Biochemist: The target is a serine/threonine-protein kinase from Actinidia, possibly just one domain of it: MELLNPSLPPGPAGDQFSGFSPPTNFQRGFDRRSWMVSSLPPEIFERGGDKVHVAVGKSVEKAVELIHWALHRFRNKEICIVHVHRPSPLIPTLLGKLPASQASTEVVSEYRRGERQHMRKLVFYYLSICCQSKVKASVIATEAAQVQCGIVDLVNKHGIKKLVMGAKTENCMKVRRSSSKASYVAKNASPFCEMWFVDKGKHFCVRDAFEGPSIFETFGLP

The starting design is a 64-residue minibinder: MSDKLKLFDDEVSEFTLEEAKEIVEEAKKKGLEAELVEFNGFKFLMMEDEEEKTLRITPVKEKE

This is the structural model for those sequences.
């Protein structure tokens, strides 16, 4: 049972939010990108808009806190749990931990199967929280070498329109390098995705989505 | 659009039981992983795309 873990913890650290969101470029209702107009087909714009996607990692405590925050904040919305699994770069073998390229295919495949089984248990646990609250919920989980890249890929590929993810607020005021998963996602995810960055269920900030105009807004009517 | 894309369409928020059964049977024919599961008294369709390495779990109506 003892997994040979690399120097990184298996939980939320490194795979989760280091607490950055760009504080000064995000304003409620006044982000310049919220007013850019594109020629999107109306069916795509309308059909994708009702779910709240909640990006959760391996830290159960942080994920549960975030899911409850989202359930409270978005009371009448369906929830989609989004999870990105990062495969371990090191595989435990009889010869010690080896990079996957240096271990036999059979050993790597068996280890990866175990990782996927654990990931399934984790996402079902998160799903159970929504079920207990009587909220319709679904899951999208994928694999990526970097969690933030996987999140961006999911947002862009599936037209995700509302995403909630964790971020630490004490780091929001100190804009730093691109080490923050939240900062990376905010910079690279589709401008059509409204993003909510939540710290400990207490503070949040929003990167507004670009929204297509209604027919009335096109003619200058409210 | 391929049948594979239809199975992973984000626009579907919930399947009927008949749709879910059809998807499971179609997946068997194509060698894809799809399974009806029951969890906390609710039914779900679990679909896995090995090529895209994507797992989806989508609610299924209990009846009708």
């Amino acid at each position: 049972m003892e997994l040979l873990n690399p120097s990184l913890p298996p939980g939320p650290a490194g795979d989760q939010f280091s607490g950055f969101s760009p504080p000064t470029n995000f304003q409620r209702g006044f982000d310049r990108r919220s007013w850019m107009v594109s020629s999107l087909p109306p069916e795509i714009f309308e059909r994708g808009g009702d779910k709240v996607h909640v990006a959760v990692g391996k830290s159960v405590e942080k994920a549960v806190e975030l899911i409850h925050w989202a359930l409270h904040r978005f009371r009448n919305k369906e929830i989609c749990i989004v999870h990105v699994h990062r495969p371990s770069p090191l595989i435990p073998t009889l010869l010690g931990k080896l990079p996957a390229s240096q271990a036999s295919t059979e050993v790597v495949s068996e280890y990866r199967r175990g990782e996927r089984q654990h990931m399934r248990k984790l996402v079902f646990y998160y799903l159970s929280i929504c079920c207990q609250s009587k909220v319709k919920a679904s899951v999208i989980a994928t694999e990526a070498a970097q969690v933030q890249c996987g999140i961006v890929d999911l947002v862009n590929k599936h037209g995700i329109k509302k995403l909630v993810m964790g971020a630490k607020t004490e780091n929001c005021m100190k804009v730093r390098r691109s080490s923050s998963k939240a900062s990376y996602v905010a910079k690279n995810a589709s401008p059509f995705c409204e993003m909510w960055f939540v710290d400990k269920g207490k503070h949040f900030c929003v990167r507004d989505a670009f929204e297509g105009p209604s027919i009335f807004e096109t003619f200058g009517l409210p | 659009m391929s049948d594979k894309l239809k199975l992973f369409d984000d626009e579907v928020s919930e399947f009927t039981l008949e749709e879910a059964k059809e998807i499971v049977e179609e997946a068997k024919k194509k060698g894809l992983e799809a399974e009806l599961v029951e969890f906390n008294g609710f039914k779900f369709l679990m679909m896995e795309d090995e090529e895209e390495k994507t797992l989806r779990i989508t609610p299924v109506k209990e009846k009708e």

How does it sit?

Structural biologist: Its third strand pairs with a target strand, with backbone hydrogen bonds from binder Lys53, Leu55 and Ile57 to target Glu143, Ala141 and Val139. Binder Val37, Phe39, Phe42, Phe44 and Met46 cover the target helix bearing Phe124, Leu127 and Cys131, while binder Glu48 forms a salt bridge with target Arg120. All structures and binding effects here are computed, not measured in a laboratory.

Biochemist: What happens in the first trial, T16S with T54L?

Structural biologist: The pair is predicted to boost binding and becomes the running best. Binder Thr54 hydrogen-bonded to target Thr142; leucine gives that up and lightly brushes Ala141 and Leu154, which may suit a nonpolar side chain. Position 16 has no lasting contact either way. The binder also resettles, its Asp10 reaching target Lys51 and His53, so neither mutation can claim the credit alone.

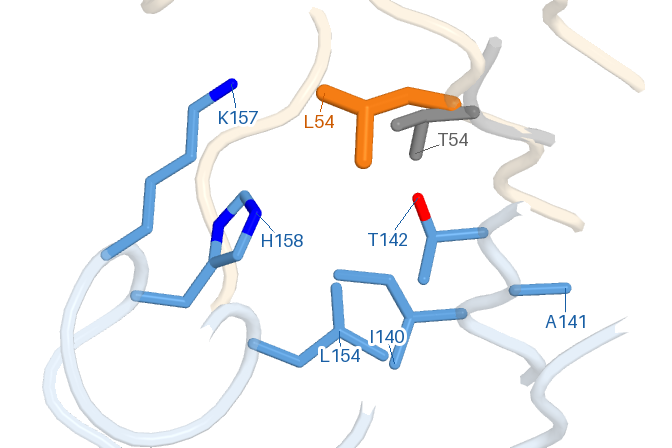
T54L near target Ile140, Thr142 and Leu154, with the old side chain gray, the new one orange and target residues blue. The close-ups each come from a single predicted structure, whose polar contacts are dashed; the description keeps to bonds found in a majority of the models.

Biochemist: And L55T with P59V?

Structural biologist: Predicted affinity is about the same, so the running best stands. Thr55 loses leucine's nonpolar contact with target Met119 but keeps the backbone bond to Ala141, which may matter more. Position 59 trades target Ala137 and Ser138 for Leu127.

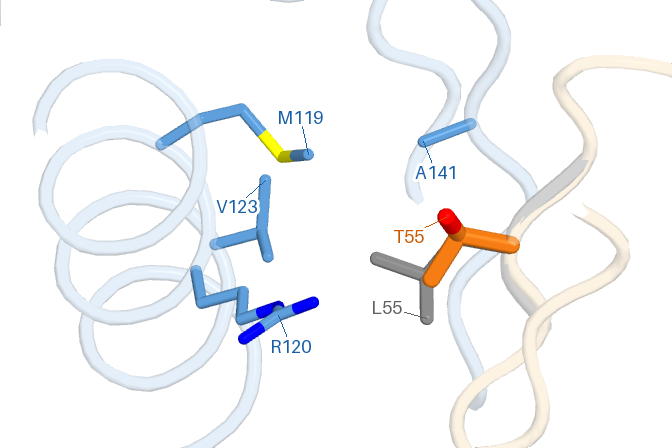
L55T beside target Met119 and Ala141.

Biochemist: What about E48Y and R56V?

Structural biologist: They are predicted to be harmless, but are not kept. Tyr48 forfeits the salt bridge to target Arg120. Arg56 lay against target Ile140, near the like charge of Lys51; valine instead meets Leu40, Ile44 and Phe45 as the binder moves. Gains and losses may cancel.

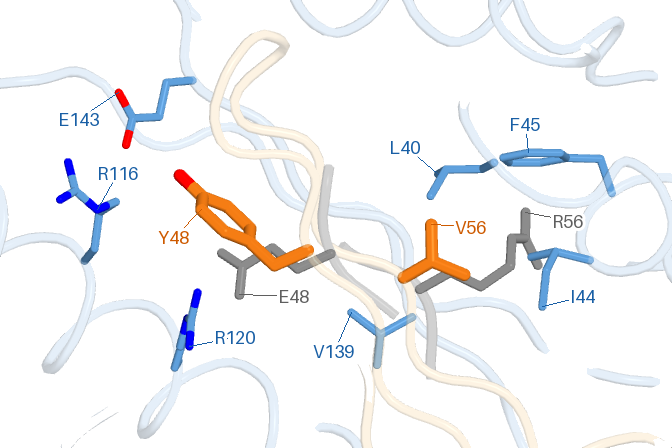
R56V and E48Y with target Ile44, Phe45 and Arg120, the old binder overlaid on the new pose.

Biochemist: How do D10F and V37A fare?

Structural biologist: Predicted binding hardly changes, and both are set aside. Phe10 exchanges aspartate's bonds to target Lys51 and His53 for contact with Phe45, and the small Ala37 leaves target Phe124. Binder Glu11 takes over at Lys51 and His53, perhaps compensating.

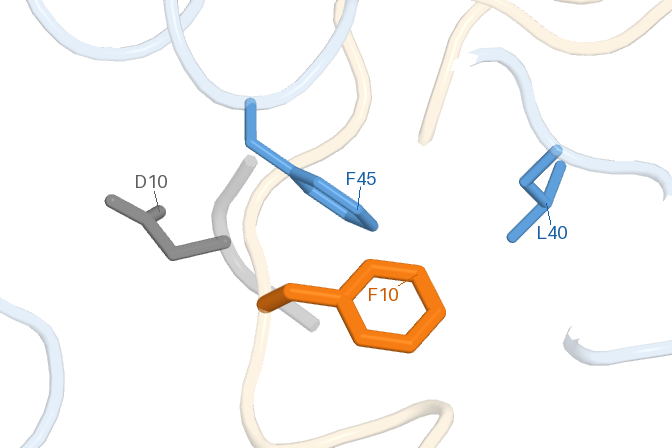
D10F near target Leu40 and Phe45, the old binder overlaid on the new pose.

Biochemist: E48H together with L55V?

Structural biologist: This is predicted to be harmless, leaving the running best in place. His48 drops the bridge to target Arg120, but binder Glu35 supplies another. Val55 no longer reaches target Met119, yet preserves the strand pairing.

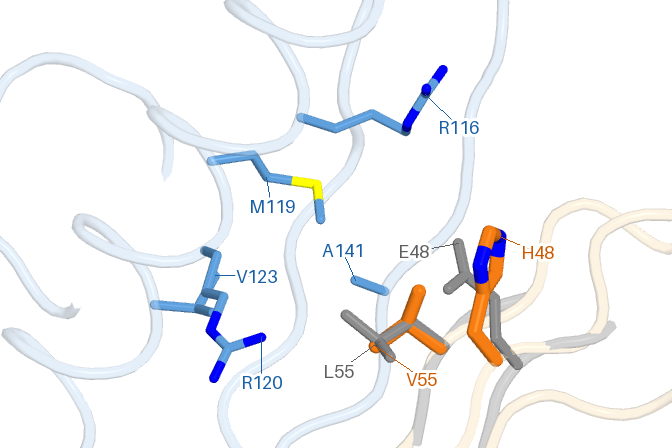
L55V and E48H near target Met119, Arg120 and Ala141.

Biochemist: What do V37I and I57L do?

Structural biologist: They leave predicted affinity level and are not adopted. Both binder positions still touch target Phe124, and Leu57 retains the side-chain and backbone contacts with Val139. This greasy patch seems to accept similar aliphatic shapes.

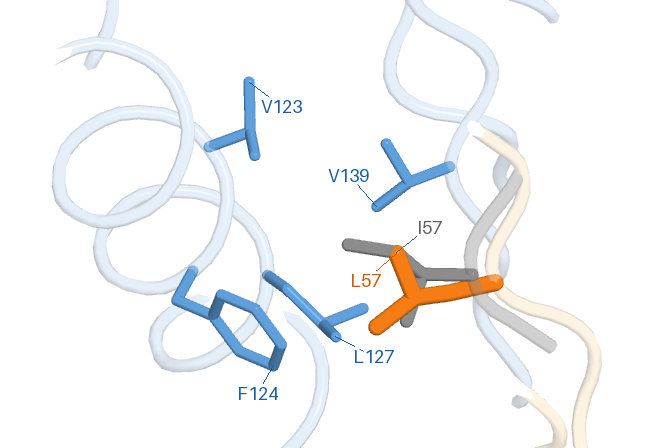
I57L beside target Phe124 and Val139.

Biochemist: And F8H with S13Q?

Structural biologist: That combination is predicted to diminish binding, so it is dropped. His8 loses phenylalanine's faint touch on target His158. Gln13 skims target Lys51 and Glu78 as serine did, but misses Lys136. Such marginal contacts do not clearly explain the decline.

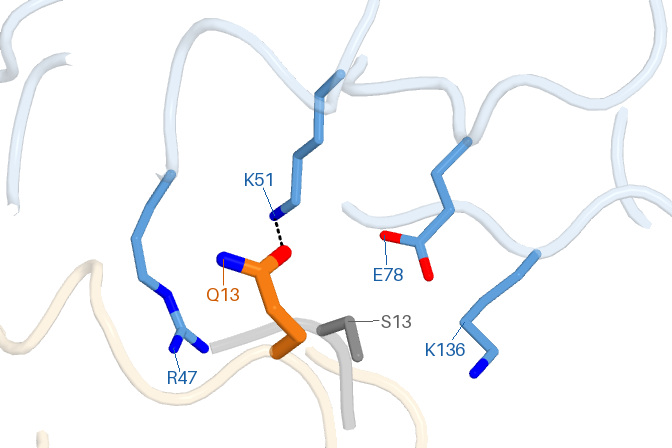
S13Q near target Lys51, Glu78 and Lys136.

Biochemist: How about L5F and R56K?

Structural biologist: No real change is predicted, and the running best stays. Neither residue at position 5 engages the target. Lys56 loses arginine's contact with target Ile140 and still puts a positive charge near Lys51.

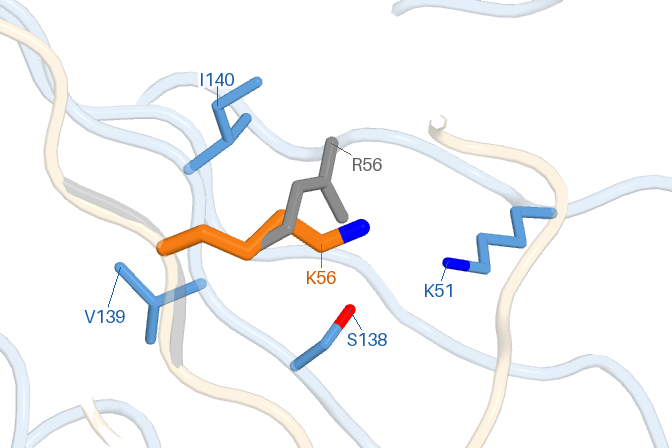
R56K near target Lys51 and Ile140.

Biochemist: What comes of E52W with R56W?

Structural biologist: Predicted affinity is far lower, and the pair is discarded. Trp52 replaces a salt bridge to target Lys157 with contact to Arg33, while Trp56 touches Ile44 as well as Ile140. Binder Asp10 and Val12 lose their hydrogen bonds around target Lys51. The bulky rings may push the binder out of position, though trial 3 loses those bonds without penalty.

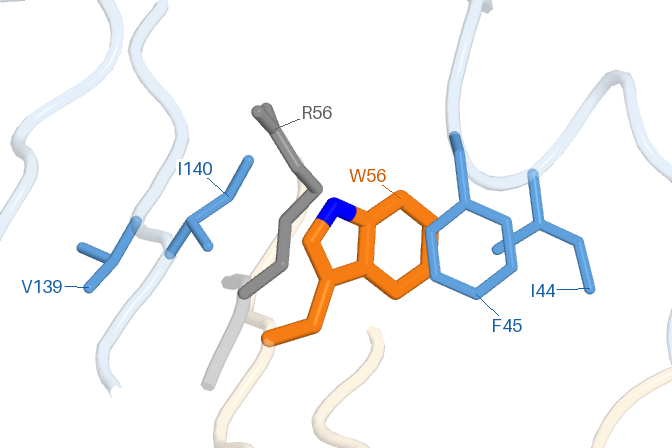
R56W with target Ile44 and Ile140, the old binder overlaid on the new pose.

Biochemist: And methionines, F42M and R56M?

Structural biologist: They are predicted to be harmless, without displacing the running best. Met42 covers target Cys131 as phenylalanine did. Met56 keeps the contact with target Ile140 and removes the positive charge near Lys51, to no evident net benefit.

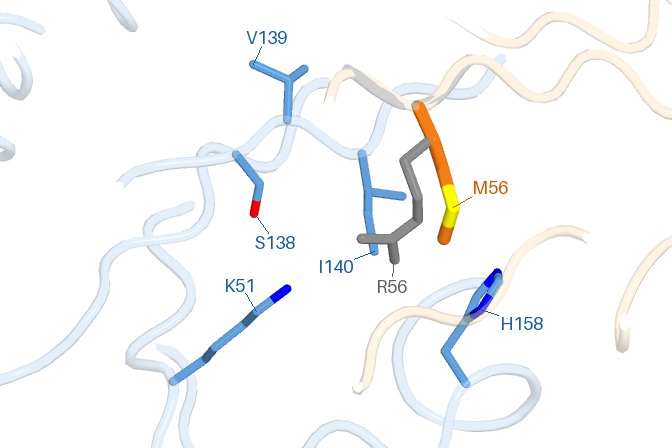
R56M near target Lys51 and Ile140.

Biochemist: F42Y combined with R56K?

Structural biologist: Predicted binding holds steady, so neither is retained. Tyr42 still rests against target Cys131, which appears to tolerate several large side chains. Lys56 leaves target Ile140 and only grazes Val139.

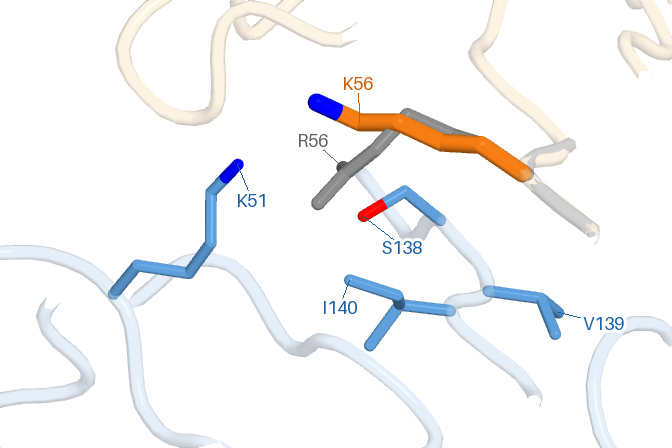
R56K near target Val139 and Ile140.

Biochemist: What about E48L and L54H?

Structural biologist: The pair is predicted to be harmful and is dropped. Leu48 cannot form the bridge to target Arg120, and His54 makes only glancing contacts, as leucine did. Binder Lys53 also ends up near the like charge of target Arg116. Earlier trials tolerate losing Glu48, so that repulsion or the polar histidine may contribute.

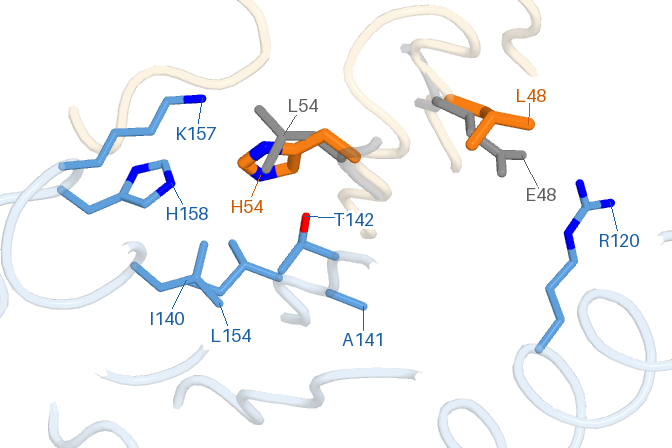
L54H and E48L near target Arg120, Ala141, Leu154 and Lys157.

Biochemist: How does S13T with L32F turn out?

Structural biologist: It is predicted to be helpful and becomes the running best. Ser13 only skimmed the target; threonine nestles against its Glu78 and hydrogen-bonds to Lys136, plausibly because it adds a methyl while keeping the hydroxyl. Phe32 faintly touches target Phe26, where leucine had no partner. Their separate contributions are unknown.

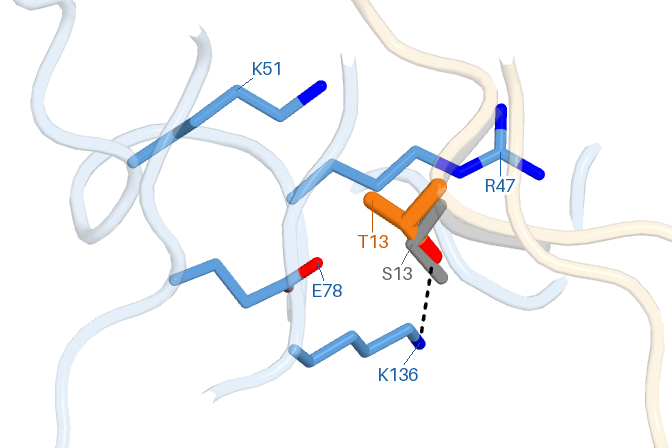
S13T with target Glu78 and Lys136, the old binder overlaid on the new pose.

Biochemist: And E48Y with R56V on this background?

Structural biologist: Here predicted affinity is lower, so they are left out. Tyr48 lies against target Arg116 and Arg120 without a salt bridge, and Val56 leaves Ile140 for Met36, Ile44 and Phe45. The binder docks differently, suggesting that a pair tolerated earlier can unsettle another arrangement.

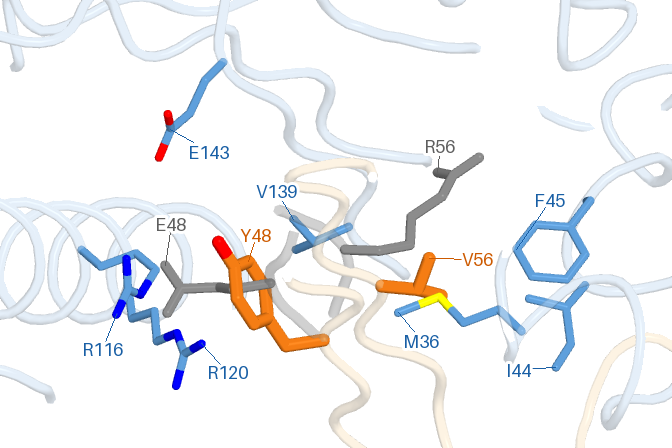
R56V and E48Y near target Met36, Ile44, Phe45 and Arg120.

Biochemist: What of D3A and I57M?

Structural biologist: They are predicted to diminish binding and are not kept. Ala3 loses aspartate's contacts with target Arg32 and Arg33. Met57 adds target Val123 and Leu127 to isoleucine's partners, but binder Asp10 swings from target Lys51 and His53 to His158. The extra nonpolar contact apparently cannot offset the other changes.

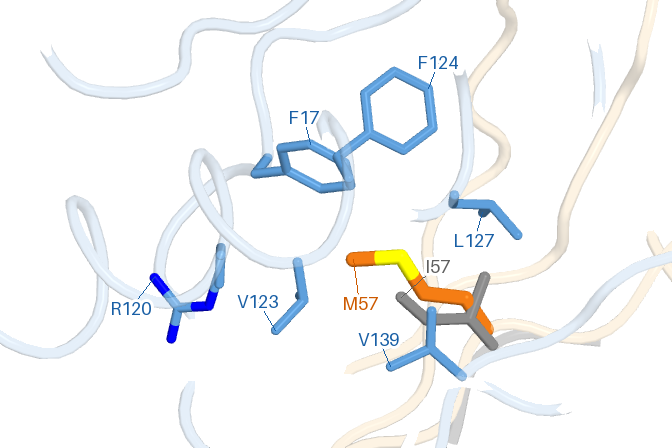
I57M with target Val123, Phe124, Leu127 and Val139, the old binder overlaid on the new pose.

Biochemist: D10W along with E51N?

Structural biologist: These are predicted to be very harmful, and the running best stands. Trp10 keeps the backbone bond to target Lys51 but loses the salt bridge and the hydrogen bond to His53, instead lying against His53, Ile140, His158 and Ile160. Binder position 51 has no lasting contact before or after. The binder adopts another orientation, perhaps to accommodate the large ring.

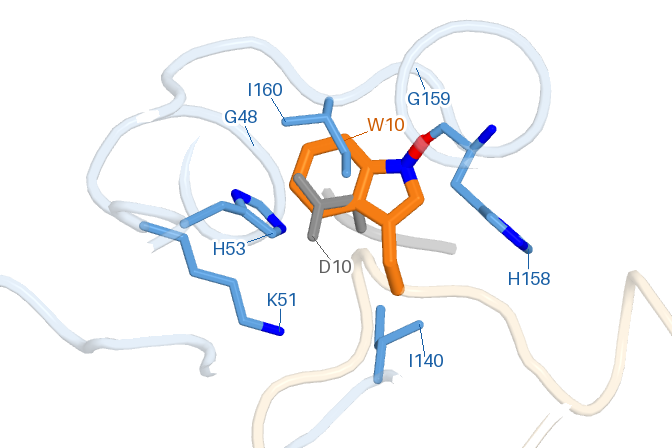
D10W among target Lys51, His53, Ile140, His158 and Ile160.

Biochemist: And E11R with D49Y?

Structural biologist: Predicted affinity falls, so both are discarded. Glu11 only brushed target Ile44, whereas arginine forms a salt bridge with Glu43. Position 49 stays clear of the target. Binder Phe44 loses target Cys131, which may outweigh the new bridge.

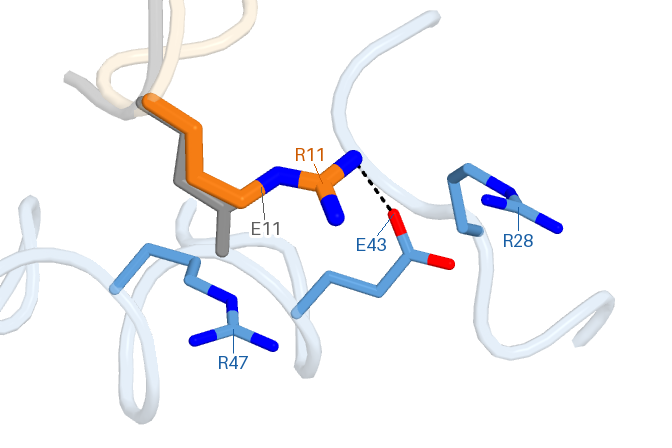
E11R near target Glu43 and Arg47, the old binder overlaid on the new pose.

Biochemist: Which design is best overall?

Structural biologist: The one from trial 13, carrying S13T, T16S, L32F and T54L. Its interface is modelled with confidence, and its predicted affinity is higher than the starting design's: MSDKLKLFDDEVTEFSLEEAKEIVEEAKKKGFEAELVEFNGFKFLMMEDEEEKLLRITPVKEKE

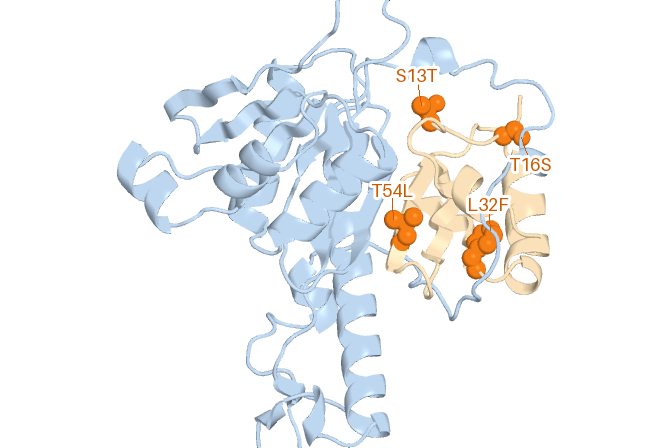
The final complex, target pale blue and binder pale orange, with side chains that differ from the start as orange spheres.

Biochemist: So what does this target want?

Structural biologist: The predictions favor a binder strand paired with target Val139 and Ala141, with isoleucine or leucine at binder position 57 and more latitude at 55. Largely nonpolar side chains at binder 37, 39, 42, 44 and 46 cover the target helix from Arg120 to Cys131. The best design adds Leu54 against target Ile140, Thr13 beside Glu78 and Lys136, and acids at 10 and 48 facing Lys51 and Arg120, although those acids are sometimes replaceable.

The predictions argue against tryptophan at binder 10 or at 52 and 56 together, and suggest caution with Gln13, His54 and Met57. Since every mutation comes with a partner, these preferences are inferences, and a new contact need not raise predicted affinity when the rest of the binder moves.